How can a small protein grip a surface where greasy leucines lie among charged side chains of both signs? Covering the leucines frees them from water, but covering a charge is costly unless it finds a partner. That is the problem posed by this site on methylated-DNA--protein-cysteine methyltransferase from Actinomycetes.

Target sequence: MNDTLARLHRRLEKQAAAEGLLDVAYTTIDTPVGKLLLAATETGLVRVAYDTEDHDAVLDTLAQRLSPRVLRAPQRLDAAAREIDEYFAGTRRVFDLPLDYSLSSGFRQLVQRQLSHIPYGRTESYKTVAQTVGNPNAVRAVGTACATNPLPVVVPCHRVLRSDGSLGGYIGGLAAKTTLLDLERAA

Starting 65-residue minibinder: KYKIYELFYDPEFAKLIKAYLEGGSDITVEIIESEKVAENIYVYLIKVTDKKGRKSLAIIEIDLN

Predicted starting complex, target first:
Amino acid sequence: MNDTLARLHRRLEKQAAAEGLLDVAYTTIDTPVGKLLLAATETGLVRVAYDTEDHDAVLDTLAQRLSPRVLRAPQRLDAAAREIDEYFAGTRRVFDLPLDYSLSSGFRQLVQRQLSHIPYGRTESYKTVAQTVGNPNAVRAVGTACATNPLPVVVPCHRVLRSDGSLGGYIGGLAAKTTLLDLERAA
Amino acid sequence: KYKIYELFYDPEFAKLIKAYLEGGSDITVEIIESEKVAENIYVYLIKVTDKKGRKSLAIIEIDLN
């Protein structure tokens, strides 16, 4: 059975490519912070979702906002899966993946793009991020942009803390945020 | 009896394919490939076309027992 399903899956991916039917590829991977859903477009990685985000609801959103041509296609996510595995193993500090920011727009996207400049093992306050993006009064909006980051782990919203060093919120929950920060401190 | 192993995550197509497998859907189905995997159990790669001409793919299992 598994050999048959693997063969037919490869044929399905080939047929989908030949027919122009695959716009959003996804898979799930197991990590120290739980099962993550990964999704990519032709442009790049578009979504990383924690198990607590209800992966079926995430896939419904991708189908509605990007394209109904959403298919499980793990091979399209091999690079992202490998780099995330390396990150959790402590051997990768910088992701080298094409990213698709199309699930964000405006100020949210501006903030999310800025988060990638916070170095591994470092943190910034929400206030500092607001200052850096040119709107020092928008601290609450920066918090929202972090909380709605469609690419957690890879776009490092976990590196943003309150000015007093407390965690604030996190899309994957505070246990996951602590795990990522502890991993990066131990390096 | 059936299982769906692979499906595009298009909620409208998911409903149509399930209805087809239960005898009630108006879609065109083309078998791309099939394999007998046990006595009276077959796995198919299918291409489906809805009334609007939209296309999708699925991997399904049919148990004829």

All structures and binding effects described here are predictions, not measurements. Each trial edits the best binder so far, called the reference, and is judged against it.

Q: What do Y5N and E61D, in the binder's first and fourth strands, do together?

A: They are predicted to be harmless, with no gain, and are not kept. Binder Asn5 rests against target Leu5 as the tyrosine did, while Asp61 gives up only a faint touch on target Met1. Neither original side chain seems essential.

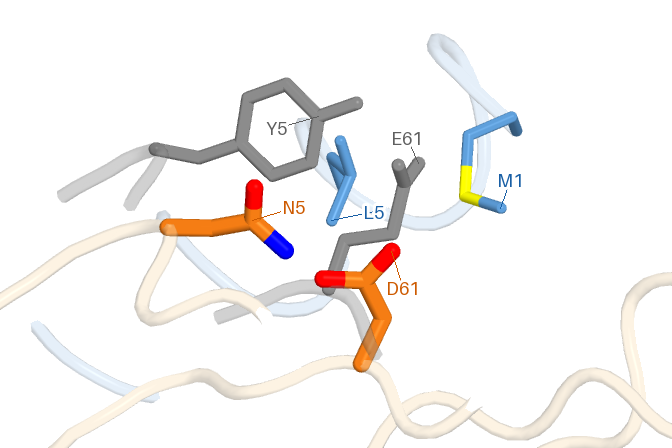
Y5N and E61D near target Met1 and Leu5, with old side chains gray, new ones orange and target residues blue. Throughout, dashed lines are the polar contacts of just the one model drawn; the text goes by what most predictions agree on, which may be fewer bonds.

Q: What follows from L45Q in the third strand?

A: It is predicted to be very harmful. Binder Leu45 lies against target Arg11 and Leu12, and with glutamine the binder can no longer be placed reliably. A polar amide probably suits neither the leucine nor the arginine's hydrocarbon stem.

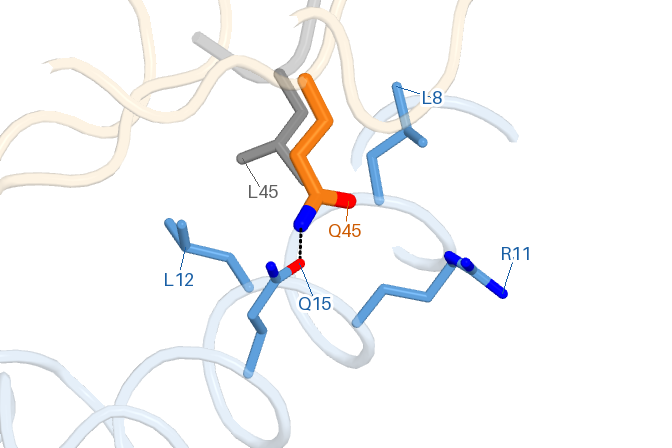
L45Q beside target Leu8, Arg11, Leu12 and Gln15.

Q: How does L57K, in the fourth strand, fare?

A: This too is predicted to be severely harmful. Binder Leu57 nestles among target Leu12, Gln15, Ala16 and Leu21, whereas the lysine variant has no dependable binding arrangement. Burying a charge in this mostly nonpolar patch is the likely cost.

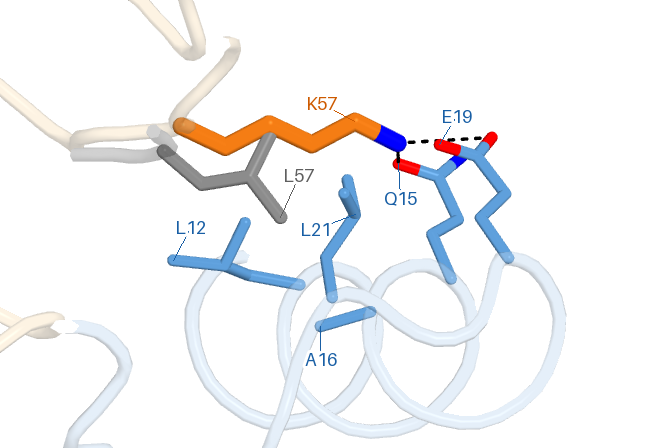
L57K among target Leu12, Gln15, Ala16, Glu19 and Leu21.

Q: What about Y9N in a loop, with E33V and V43A in the second and third strands?

A: The set is predicted to be harmful. Binder Tyr9 hydrogen-bonds to the backbone of target Asp56 and leans on Leu59, Asp60 and Val70, but asparagine only grazes the target. Binder Val33 loses the salt bridges to target Arg7 and Arg11, and Ala43 loses most of the valine's packing. The blame cannot be divided here.

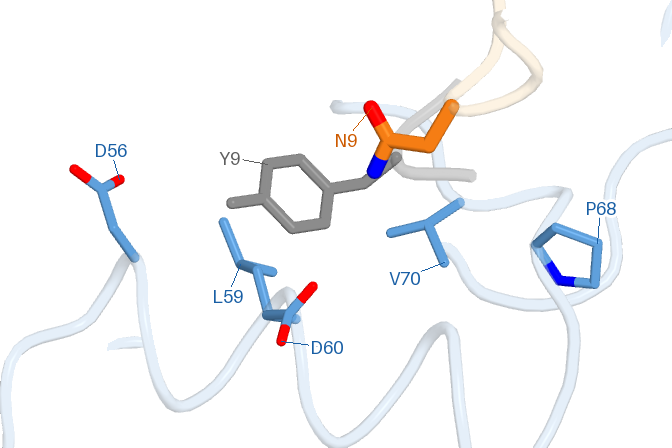
Y9N near target Asp56, Leu59, Asp60, Pro68 and Val70.

Q: What happens when Y5F, Y9K and L57A come together?

A: They are predicted to be very harmful, leaving no trustworthy model of the complex. Shrinking binder Leu57 may leave a gap over target Leu12 and Ala16, though the other edits could also contribute.

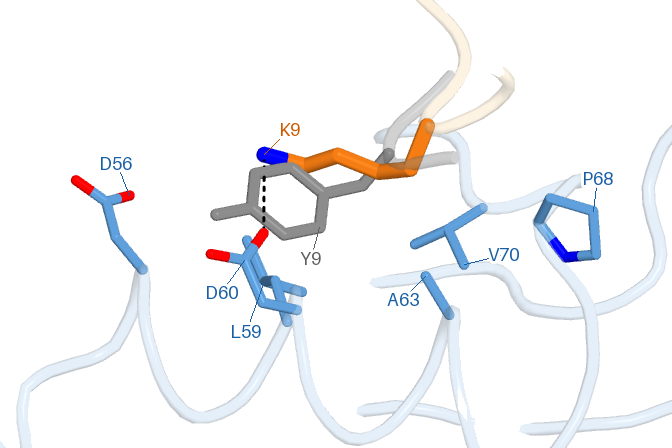
Y9K near target Asp56, Leu59, Asp60 and Val70.

Q: How about E6N in the first strand, D10L in the loop, and L45I?

A: A harmful effect is predicted. Binder Asn6 loses the salt bridge to target Arg72, and Ile45 keeps target Arg11 but misses Leu12. Binder position 10 still meets target Pro68. Shape at position 45 may matter as well as greasiness, but this trial does not isolate it.

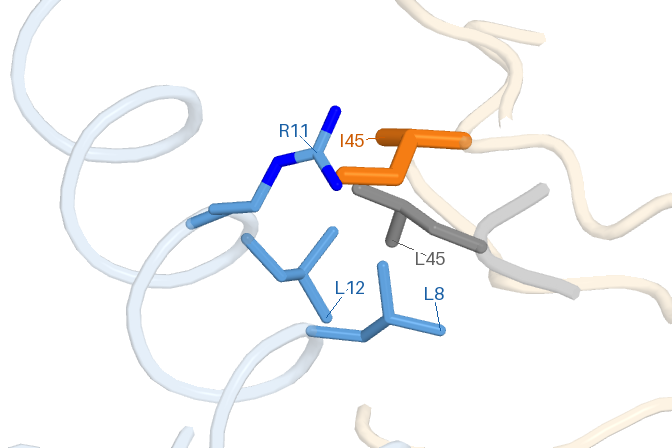
L45I beside target Leu8, Arg11 and Leu12.

Q: What does Y9R do by itself?

A: It is predicted to be helpful, and this design becomes the reference. Binder Arg9 keeps the packing against target Leu59 and Val70 and adds salt bridges to Asp56 and Asp60. Its backbone hydrogen bond moves from target Val70 to Pro68. A long stem with a positive tip appears to serve both the nonpolar and acidic parts of this patch.

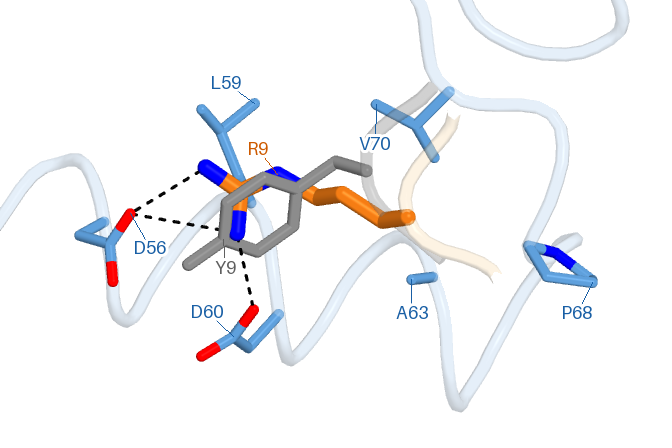
Y9R with target Asp56, Leu59, Asp60, Pro68 and Val70.

Q: What comes of changing the loop with F8L, R9L and D10F?

A: The prediction is that they are harmful. Binder Leu8 loses the phenylalanine's contact with target Arg69, while Phe10 stays on target Pro68. Binder Leu9 cannot pair with the target's aspartates, a plausible but unisolated cause.

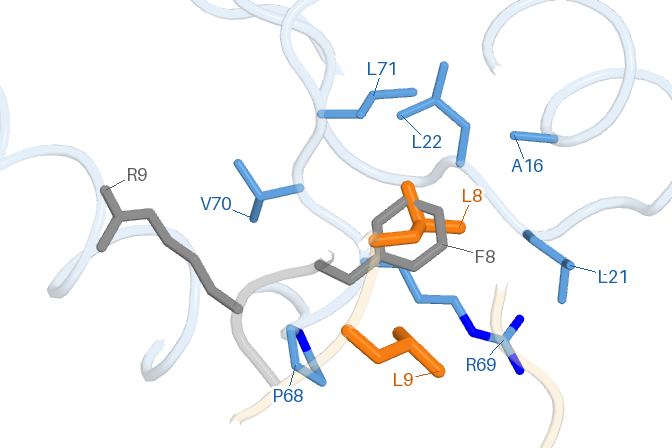
F8L and R9L near target Leu21, Pro68, Arg69, Val70 and Leu71.

Q: What if two side chains are shortened, by E33D and V43A?

A: The pair is predicted to be harmless, and the reference stands. Binder Asp33 still bridges to target Arg7 and Arg11, while Ala43 only brushes target Leu5 and Leu8. Charge may count for more than length at position 33.

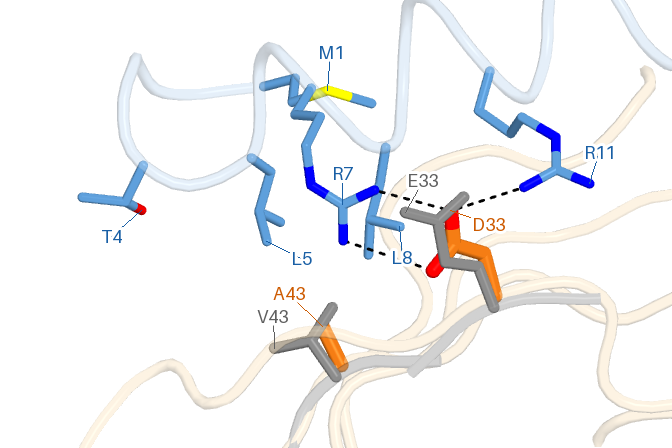
E33D and V43A facing target Met1, Leu5, Arg7, Leu8 and Arg11.

Q: How do Y5V, R9F and the second-strand edit E35Q perform?

A: Together they are predicted to be harmful. Binder Val5 still touches target Leu5. Binder Phe9 covers target Leu59, Asp60, Ala63 and Val70 without salt bridges, and Gln35 trades its bridge to target Arg7 for a hydrogen bond. Lost charge pairing may explain the decline.

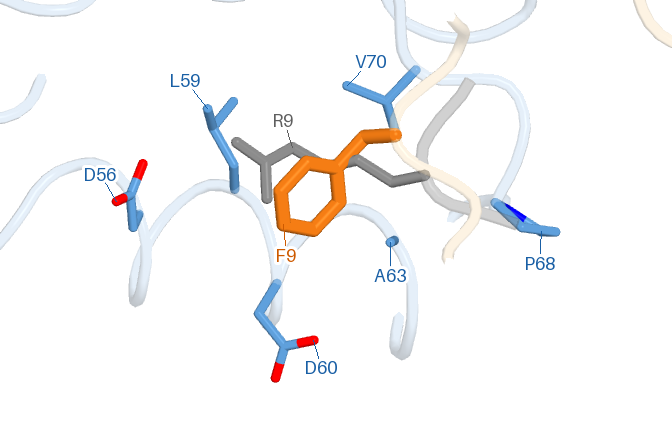
R9F near target Asp56, Leu59, Asp60, Ala63 and Val70.

Q: And F8I with the fourth-strand edit K55L?

A: This pair is predicted to be harmful. Binder Ile8 loses target Leu71, and binder Arg9 loses its backbone hydrogen bond to target Pro68. Binder Leu55 meets target Leu21 as the lysine did. Either edit could be responsible.

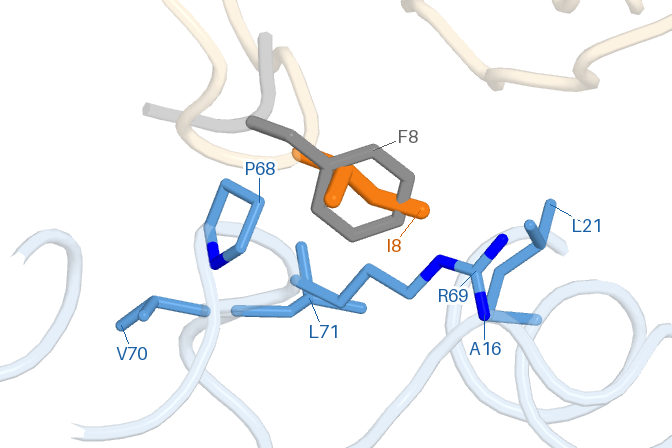
F8I near target Leu21, Pro68, Arg69 and Leu71.

Q: What is the effect of E35P?

A: It is predicted to be harmless, but is not carried forward. Binder Pro35 gives up a hydrogen bond to target Thr4 and the salt bridge to Arg7, and sits against target Thr4 and Leu8. Nonpolar contact may offset those losses.

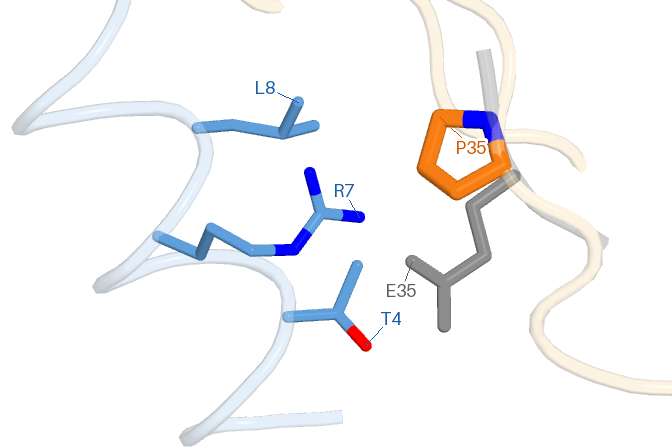
E35P beside target Thr4, Arg7 and Leu8.

Q: What happens when F8A removes the loop's aromatic ring?

A: Its removal is predicted to be harmless, leaving the reference unchanged. Binder Phe8 presses on target Leu21, Arg69 and Leu71, whereas alanine merely skims the surface. Binder Glu6 now reaches target Leu71, perhaps compensating. The ring seems dispensable.

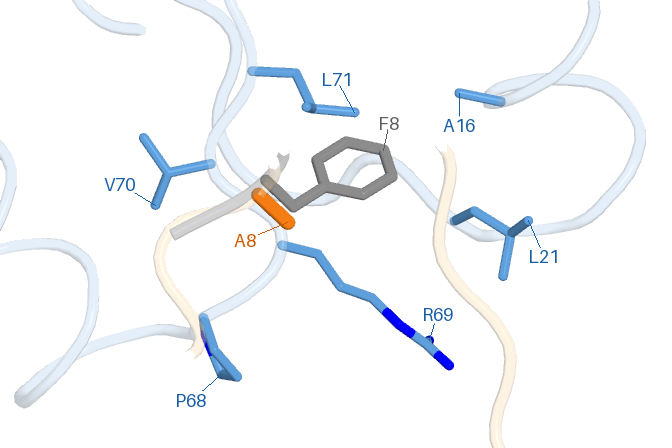
F8A near target Leu21, Pro68, Arg69, Val70 and Leu71.

Q: What do F8N, D10E and the third-strand edit Y44M bring?

A: They are predicted to be helpful, and all three enter the reference. Binder Asn8 retains target Leu71, Glu10 stays on target Pro68, and Met44 just reaches target Leu8, where tyrosine had no lasting contact. Unedited binder Glu6 gains packing against target Leu71 and Arg72 and a hydrogen bond to the latter's backbone. That closer fit may be the benefit, though no single edit can claim it.

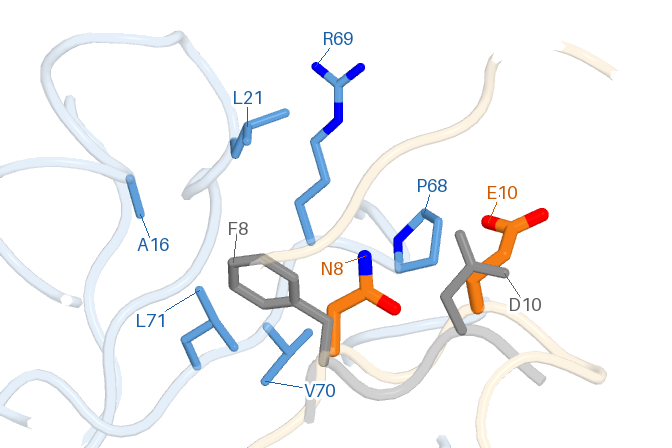
F8N and D10E near target Leu21, Pro68, Arg69 and Leu71.

Q: How does the binder respond to L45R?

A: The edit is predicted to be very harmful. Binder Arg45 keeps target Arg11 and Leu12 and even adds a hydrogen bond to Gln15, but binder Glu6 loses much of its hold. As with glutamine, a polar group probably fits poorly here, and target Arg11 may repel the new charge.

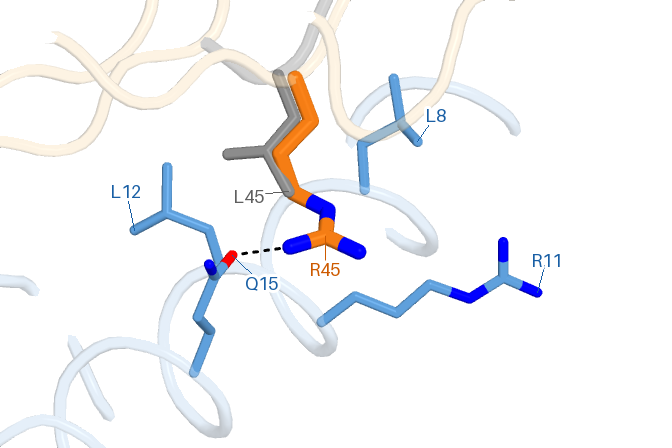
L45R beside target Leu8, Arg11, Leu12 and Gln15.

Q: What about L16D in the binder's first helix, with T28S in its second strand?

A: These are predicted to be helpful, and both are kept. Neither position makes lasting contact with the target before or after, so the contacts do not explain the gain.

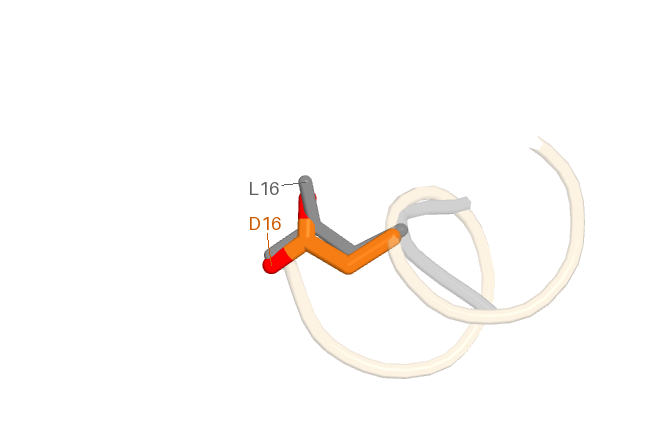
L16D, with no target residue close enough to be drawn.

The best design carries F8N, Y9R, D10E, L16D, T28S and Y44M, and is predicted to be far better than the start.

Final sequence: KYKIYELNREPEFAKDIKAYLEGGSDISVEIIESEKVAENIYVMLIKVTDKKGRKSLAIIEIDLN

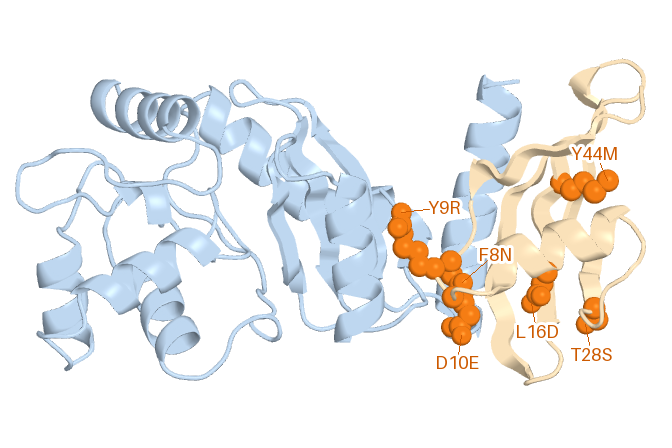
The whole final complex, with the target pale blue, the binder pale orange and side chains that differ from the start as orange spheres.

The predictions favor a nonpolar center, with binder Leu45, Leu57 and the untested Ile59 covering the target helix around Leu12. Around it they favor matched charges: binder Arg9 for target Asp56 and Asp60, an acid at binder position 33 for target Arg7 and Arg11, and the untested binder Lys47 for target Glu19. Binder Glu6 adds packing and hydrogen bonds at target His9 and Arg72.

Binder positions 5, 8, 35 and 43 appear more forgiving. What the predictions argue against most is a polar or charged side chain at binder position 45 or 57. More tentatively, they discourage combinations that give up the salt bridges at binder position 9 or 33.